Interviewer: The target is an Hpt domain-containing protein from Nisaea.

Target sequence: MSPAVLRRLEAVVNESRERFVVDLAGRLRTLRAAVQELIDGNMEQRDLLSLVFDESLQIKGMGGTIGYNVLSLIATTLNDFVTGRTKIGRIQFEILQLHIDAMYVVIADRITDNGGILEDQVLSGLRTAVRKFG

Starting binder: PDFDAMDEDELNAYVSRLEKRGISTDDEEALEKIRDRVEKLEDEAAESDAPGSKTAFLKALAIIVRIALLMIEVARMNA

Backbone model:
């Protein structure tokens, strides 16, 4: 494959990644807003958990598509955690919020080219918390 | 240790050492102090318009500490 063709393919991949990052940020903003609505008493747990299930599944797929493996793994762990749940207690709610915040950090790392210095530690911690409580 | 004198790299090194040996309920007070110190550093970074990489590092560290404190709470519930 010629160098010119490789550069063009890389440009197309980068444009797609940028669009996916914008969409991912929007989905995370939607999740944070829903969490706040639950805290404010304006949303039922069932509706939050359904939204989290749907959005984490989308983020899992999008992360895998653009090569954000840690993001996709966090989303997978969150999706599995909420699967089949219609209510959660305080500890489970904290675990859910930690996943959402972790996904924000991973996206911020990619925007700032921070390279995931702590991403593996965050992922490992989340998986441990889910295993021991979930 | 004087956590109020530590920077983000020193705090991360301390937390990493706790993680490697296994976090226990005895670590709760230290982790609470580290949480407070990281929050202060986050506030200072926001006020000083610090580089995004420092802000992302601090936010990741805050999550790691929150997870550690949650693990202690879970351990107490399962005791």
């Amino acid at each position: 494959m010629s160098p010119a063709v490789l550069r063009r393919l890389e440009a197309v991949v980068n444009e797609s990644r940028e669009r996916f990052v914008v969409d991912l940020a929007g989905r995370l903003r939607t999740l944070r807003a829903a969490v706040q609505e639950l805290i404010d008493g304006n949303m039922e747990q069932r509706d939050l958990l359904s939204l989290v299930f749907d959005e984490s599944l989308q983020i899992k797929g999008m992360g895998g598509t653009i090569g954000y493996n840690v993001l996709s793994l966090i989303a997978t762990t969150l999706n599995d955690f909420v699967t089949g749940r219609t209510k959660i207690g305080r500890i489970q709610f904290e675990i859910l919020q930690l996943h959402i915040d972790a996904m924000y950090v991973v996206i911020a790392d990619r925007i700032t080219d921070n390279g995931g210095i702590l991403e593996d530690q965050v992922l490992s911690g989340l998986r441990t918390a889910v295993r021991k409580f979930g | 240790p004087d956590f109020d004198a530590m920077d983000e790299d020193e705090l991360n090194a301390y937390v990493s050492r706790l993680e490697k040996r296994g976090i226990s309920t005895d670590d709760e007070e230290a982790l609470e102090k580290i949480r407070d110190r990281v929050e202060k550093l986050e506030d200072e970074a926001a006020e000083s318009d610090a580089p995004g990489s420092k802000t992302a590092f601090l936010k990741a560290l805050a999550i790691i500490v929150r997870i550690a404190l949650l693990m202690i709470e879970v351990a107490r519930m399962n005791a």

Designer: Every structure and binding effect discussed here is a computational prediction, not a measurement.

Interviewer: What happens with binder Arg66 to Glu?

Designer: It scores far below the start. Arg66 forms salt bridges with the target's Glu94 and Asp101 and lies against its Leu98. Glu merely grazes Leu98, and its negative charge probably clashes with that acidic patch.

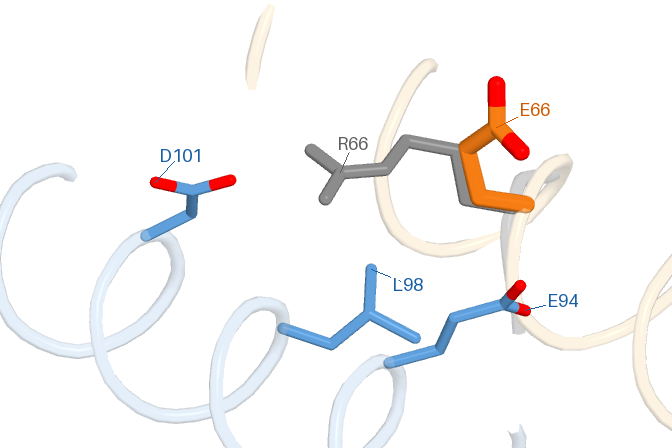
Arg66 to Glu near Glu94, Leu98 and Asp101, with the old side chain gray, the new one orange and target residues blue. Throughout, dashed lines are the polar contacts of just the one model drawn; only those that persist from model to model count as bonds in the text.

Interviewer: And binder Leu61 to His?

Designer: The modelled interface deteriorates. Leu61 only brushes target Leu118, His makes no lasting contact, and binder Phe57 loses target Ile117. These small changes don't fully explain the drop.

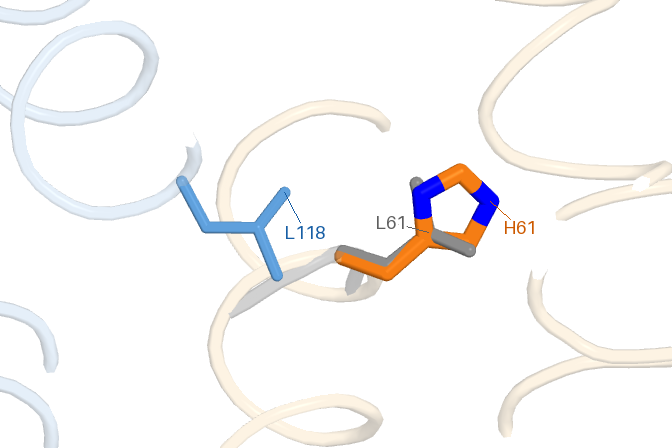
Leu61 to His, with target Leu118.

Interviewer: Binder Leu70 to Tyr?

Designer: That is predicted to be strongly deleterious. Leu70 rests against target Ile91 and Glu94, but with Tyr the binder has no reliable placement, so its contacts can't be read.

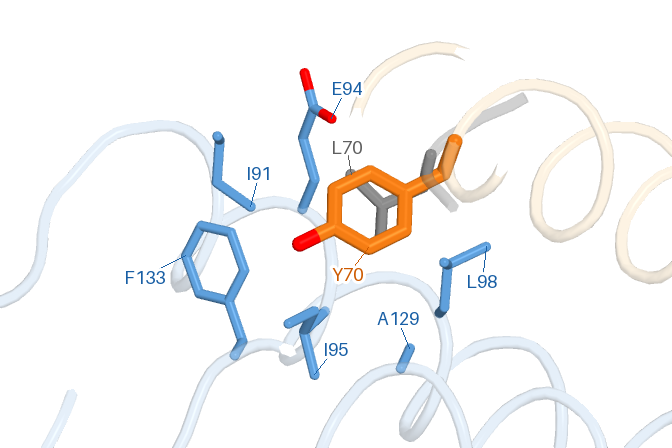
Leu70 to Tyr, with target Ile91, Glu94 and Leu98.

Interviewer: What about binder Phe57 to His?

Designer: It is inferior by the score. Phe57 covers target Ile117 and Leu118. His keeps only Leu118, which binder Ile64 loses. A more polar ring probably suits this greasy patch less.

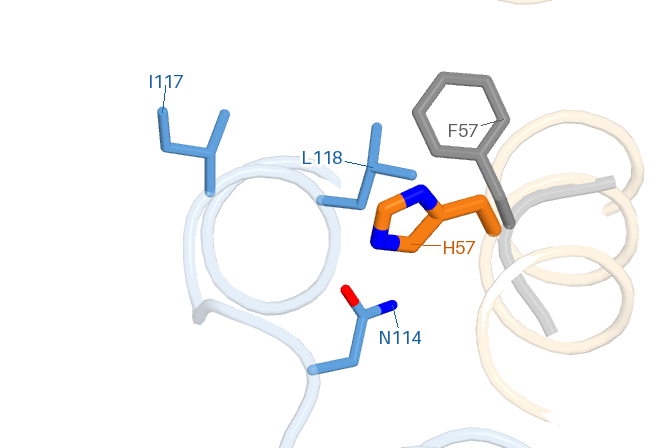
Phe57 to His, with target Ile117 and Leu118.

Interviewer: Suppose the binder takes Leu70 to Phe.

Designer: The swap is predicted to be neutral, so Leu stays. Phe keeps the target's Ile91 and Glu94 and adds Ile95, Leu98 and Ala129, without evident benefit. Since a ring fits, Tyr's trouble was probably its hydroxyl.

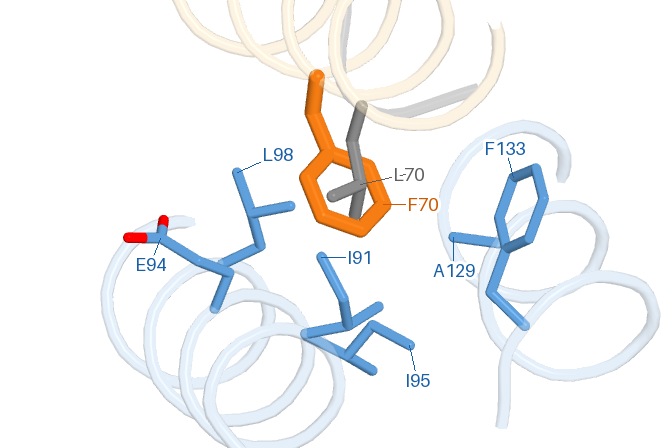
Leu70 to Phe, with target Ile91, Glu94, Ile95, Leu98 and Ala129.

Interviewer: Binder Glu19 to Tyr, together with Arg66 to Gln?

Designer: The pair scores far below the start, and the binding arrangement becomes uncertain. It removes the side chains that hydrogen-bond to target Gln121 and bridge to target Glu94 and Asp101. Either swap could be responsible.

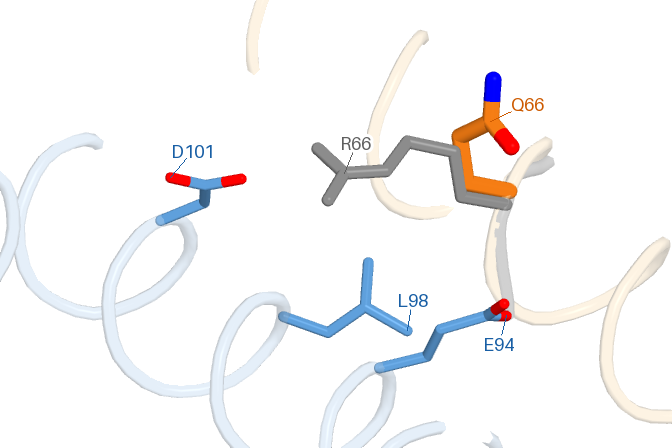
Arg66 to Gln, with target Glu94, Leu98 and Asp101.

Interviewer: How does binder Phe57 to Asn fare?

Designer: It scores below the start. Asn gives up target Ile117 and hardly reaches Leu118, which binder Ile64 again loses. As with His, this suggests a preference for a large nonpolar side chain.

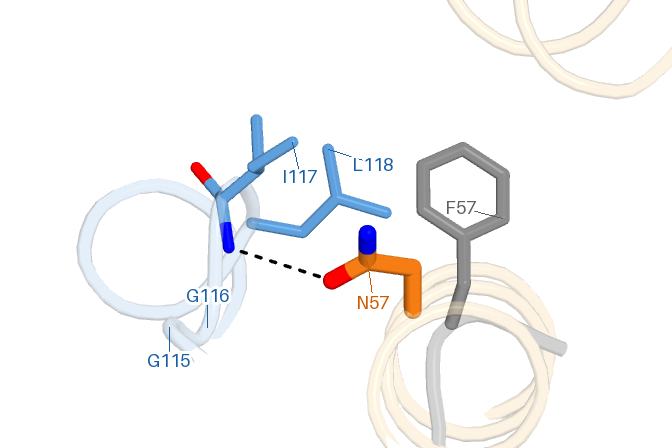
Phe57 to Asn, with target Ile117 and Leu118.

Interviewer: Binder Ala60 to Ser with Ile64 to Gly?

Designer: The modelled interface deteriorates sharply. Ser retains Ala's contact with target Leu118, but Gly abandons Ile64's hold on target Leu118, Gln121 and Val122. Gly can also destabilize a helix, making it the likelier cause, though neither swap is isolated.

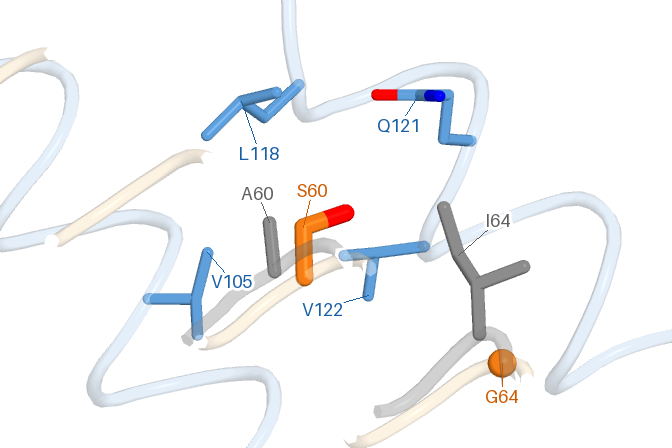
Ala60 to Ser and Ile64 to Gly, with target Leu118, Gln121 and Val122.

Interviewer: Binder Ile63 to Val, plus Glu73 to Lys?

Designer: This variant is far inferior by the score. The shorter Val keeps the target's Asp101 and Val122 but loses Ala102 and Val105. Lys trades a salt bridge with target Arg90 for one with Glu94, and touches Ile91. Either change might be costly.

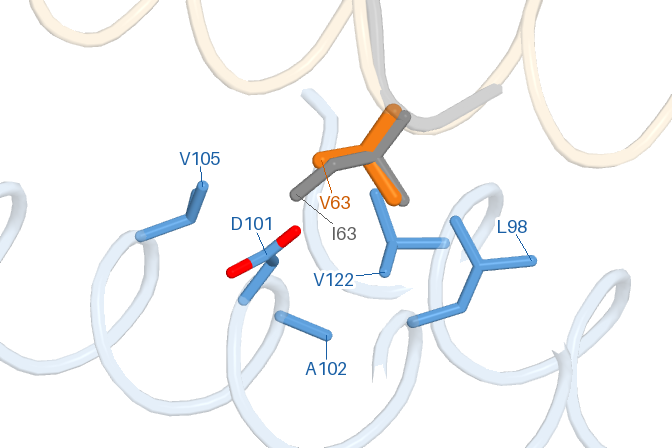
Ile63 to Val, with target Asp101, Ala102, Val105 and Val122.

Interviewer: And binder Ile64 to Lys with Glu73 to Leu?

Designer: Together they are predicted to be highly deleterious. Lys loses the target's nonpolar Leu118 and Val122 and only skims Gln121. Leu meets target Ile91 but cannot bridge to Arg90. Both losses plausibly contribute.

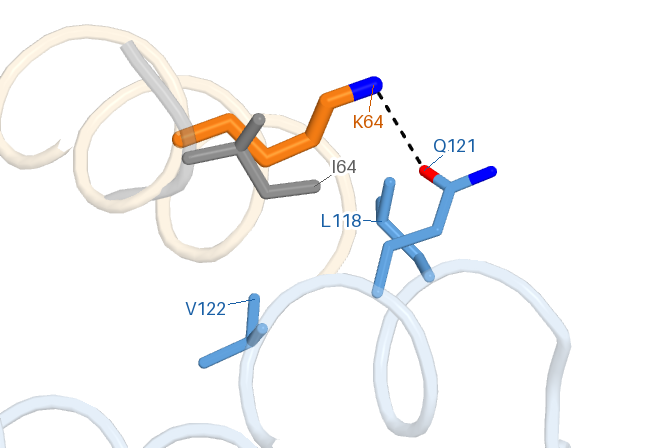
Ile64 to Lys, with target Leu118, Gln121 and Val122.

Interviewer: What does binder Arg66 to Met do?

Designer: It scores far below the start, with no dependable docking. Met is long but cannot form salt bridges with target Glu94 and Asp101. Alongside the Glu result, that suggests the positive charge matters.

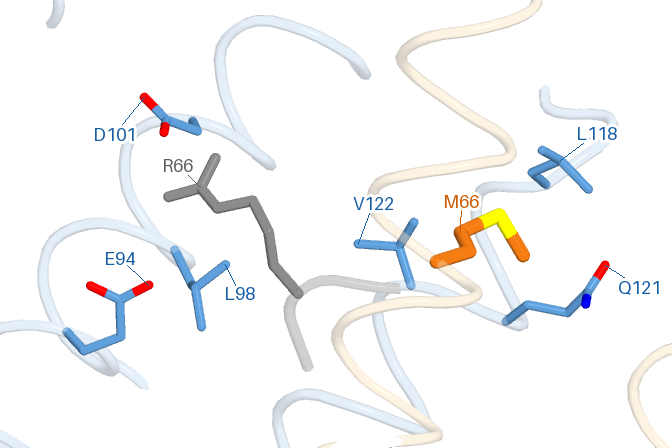
Arg66 to Met, laid onto the earlier design's position, with target Glu94, Leu98 and Asp101.

Interviewer: Binder Glu73 to Tyr?

Designer: The modelled interface deteriorates badly, and the binder's placement is uncertain. Tyr lacks the negative charge that pairs with target Arg90, which may explain it, though its bulk could also interfere.

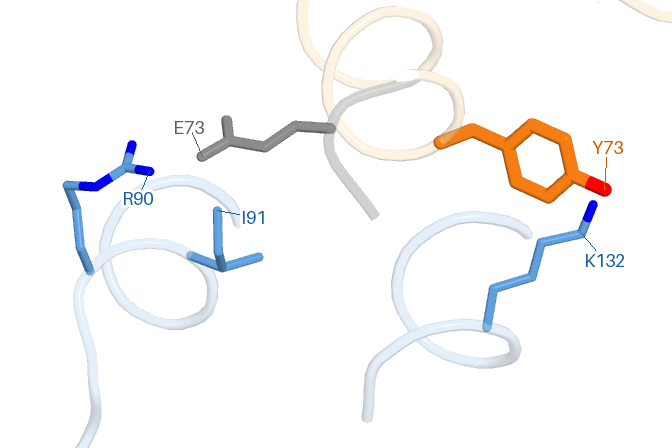
Glu73 to Tyr, laid onto the earlier design's position, with target Arg90 and Ile91.

Interviewer: On the binder's first helix, Asn12 to Glu?

Designer: It scores level with the start, which remains the running best. Asn lightly touches target Leu118 and Gln121. Glu leans more on Leu118, apparently to little effect.

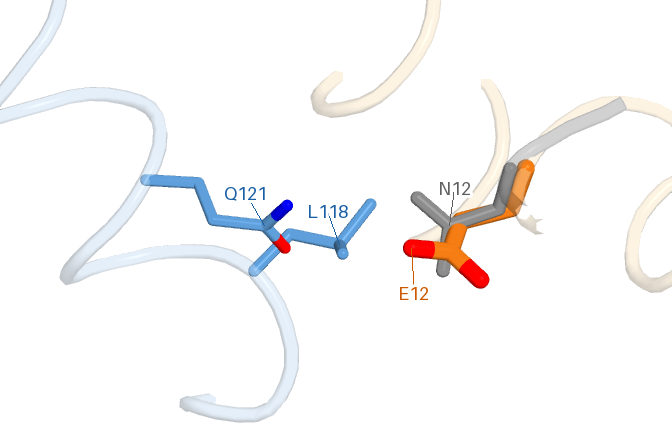
Asn12 to Glu, with target Leu118 and Gln121.

Interviewer: Binder Ala60 to Val and Ile67 to Val?

Designer: The combination is much inferior by the score. Val60, like Ala, touches only target Leu118. Val67 keeps target Leu98 and Gly125 but loses Leu126. Lost reach could matter, as could Val's modest helix propensity at either position.

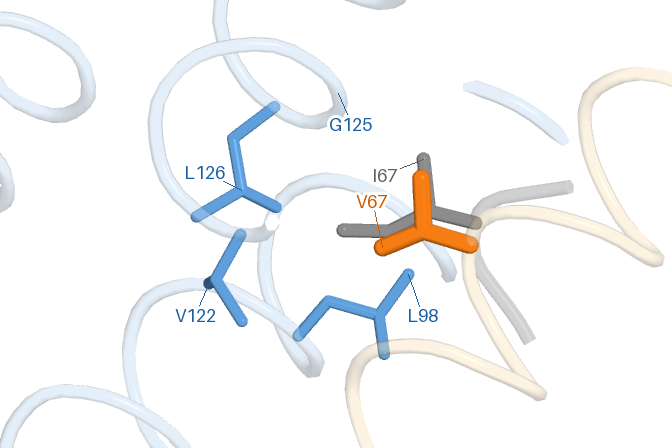
Ile67 to Val, with target Leu98, Gly125 and Leu126.

Interviewer: Binder Lys59 to Gln with Met71 to Phe?

Designer: This variant is superior by the score and becomes the running best. Gln loosens the contact with target Val105, while Phe keeps target Thr128 and Ala129 and adds Phe133. Aromatic packing is a plausible reason, but the swaps aren't separated. Binder Phe57 loses target Ile117 here too, so that contact seems dispensable.

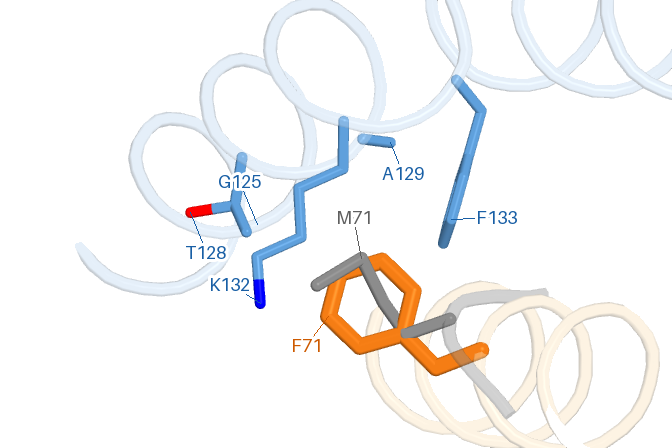
Met71 to Phe, with target Thr128, Ala129 and Phe133.

Interviewer: From there, binder Leu70 to Glu with Phe71 to Ser?

Designer: It scores far below the running best, with no trustworthy arrangement. Polar residues replace the side chains covering target Ile91, Ala129 and Phe133, and Glu could also repel target Glu94. Their shares are unknown.

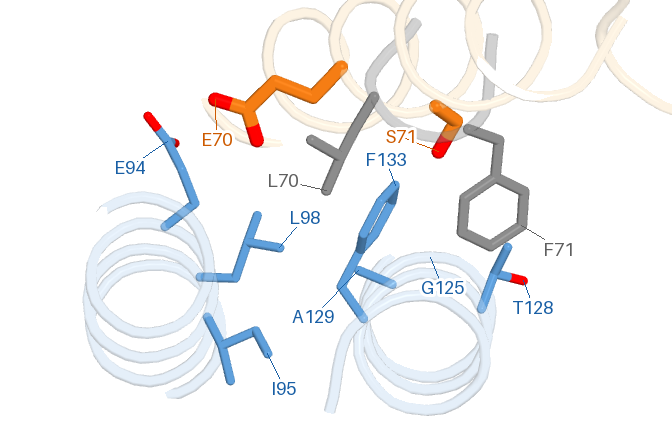
Leu70 to Glu and Phe71 to Ser, with target Glu94, Ala129 and Phe133.

Interviewer: What about binder Asn12 to His?

Designer: The modelled interface improves, and His12 joins Gln59 and Phe71 in the running best. Where Asn grazed target Leu118, His sits against it and hydrogen-bonds to target Gln121, as binder Ser16 now does too. Glu also reached Leu118 without gain, so the hydrogen bonds may be the difference.

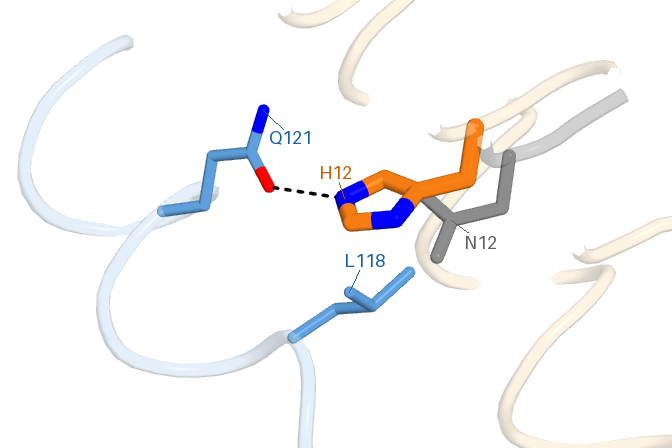
Asn12 to His, with target Leu118 and Gln121.

Interviewer: And binder Ala60 to Leu?

Designer: It is predicted to be beneficial and is kept. Ala touches only target Leu118, whereas Leu also reaches Val105, Ile111 and Glu119, probably filling space that Ser and Val could not. The gain comes despite binder Glu73 sitting near the like-charged target Glu94.

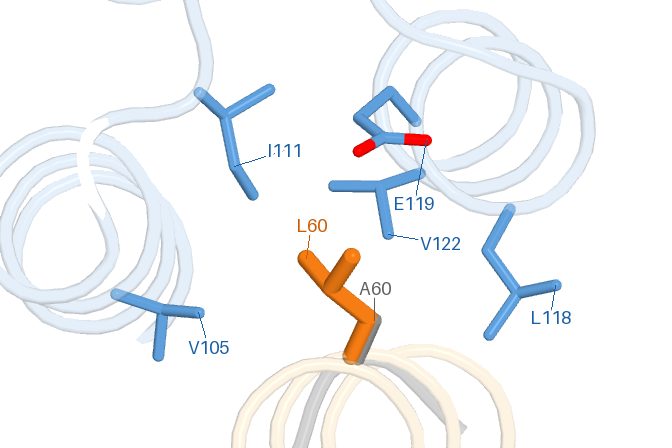
Ala60 to Leu, with target Val105, Ile111, Leu118 and Glu119.

Interviewer: Which design is best overall?

Designer: The one combining Asn12 to His, Lys59 to Gln, Ala60 to Leu and Met71 to Phe. It scores far above the start, with a confidently modelled interface.

Final binder: PDFDAMDEDELHAYVSRLEKRGISTDDEEALEKIRDRVEKLEDEAAESDAPGSKTAFLQLLAIIVRIALLFIEVARMNA

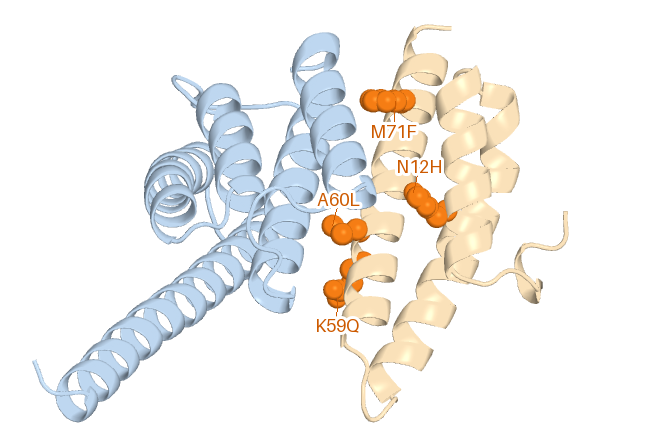
The final complex, with the target pale blue, the binder pale orange and side chains changed from the start as orange spheres.

Interviewer: What does this target want from a binder?

Designer: The predictions favor a nonpolar face on the binder's third helix. Phe57 and Leu60 cover target Leu118, Leu or Phe at 70 meets target Ile91, and Phe71 reaches target Phe133. Ile at 63, 64 and 67 fills the middle, although evidence for those and Phe71 comes from paired swaps.

They also favor a positive Arg66 facing target Asp101, a negative Glu73 facing target Arg90, and hydrogen bonds from the binder's His12, Ser16 and Glu19 to target Gln121. They argue against removing the charges at 66 and 73, shrinking the central side chains, putting His at 61, or introducing polar groups at 57 and 70.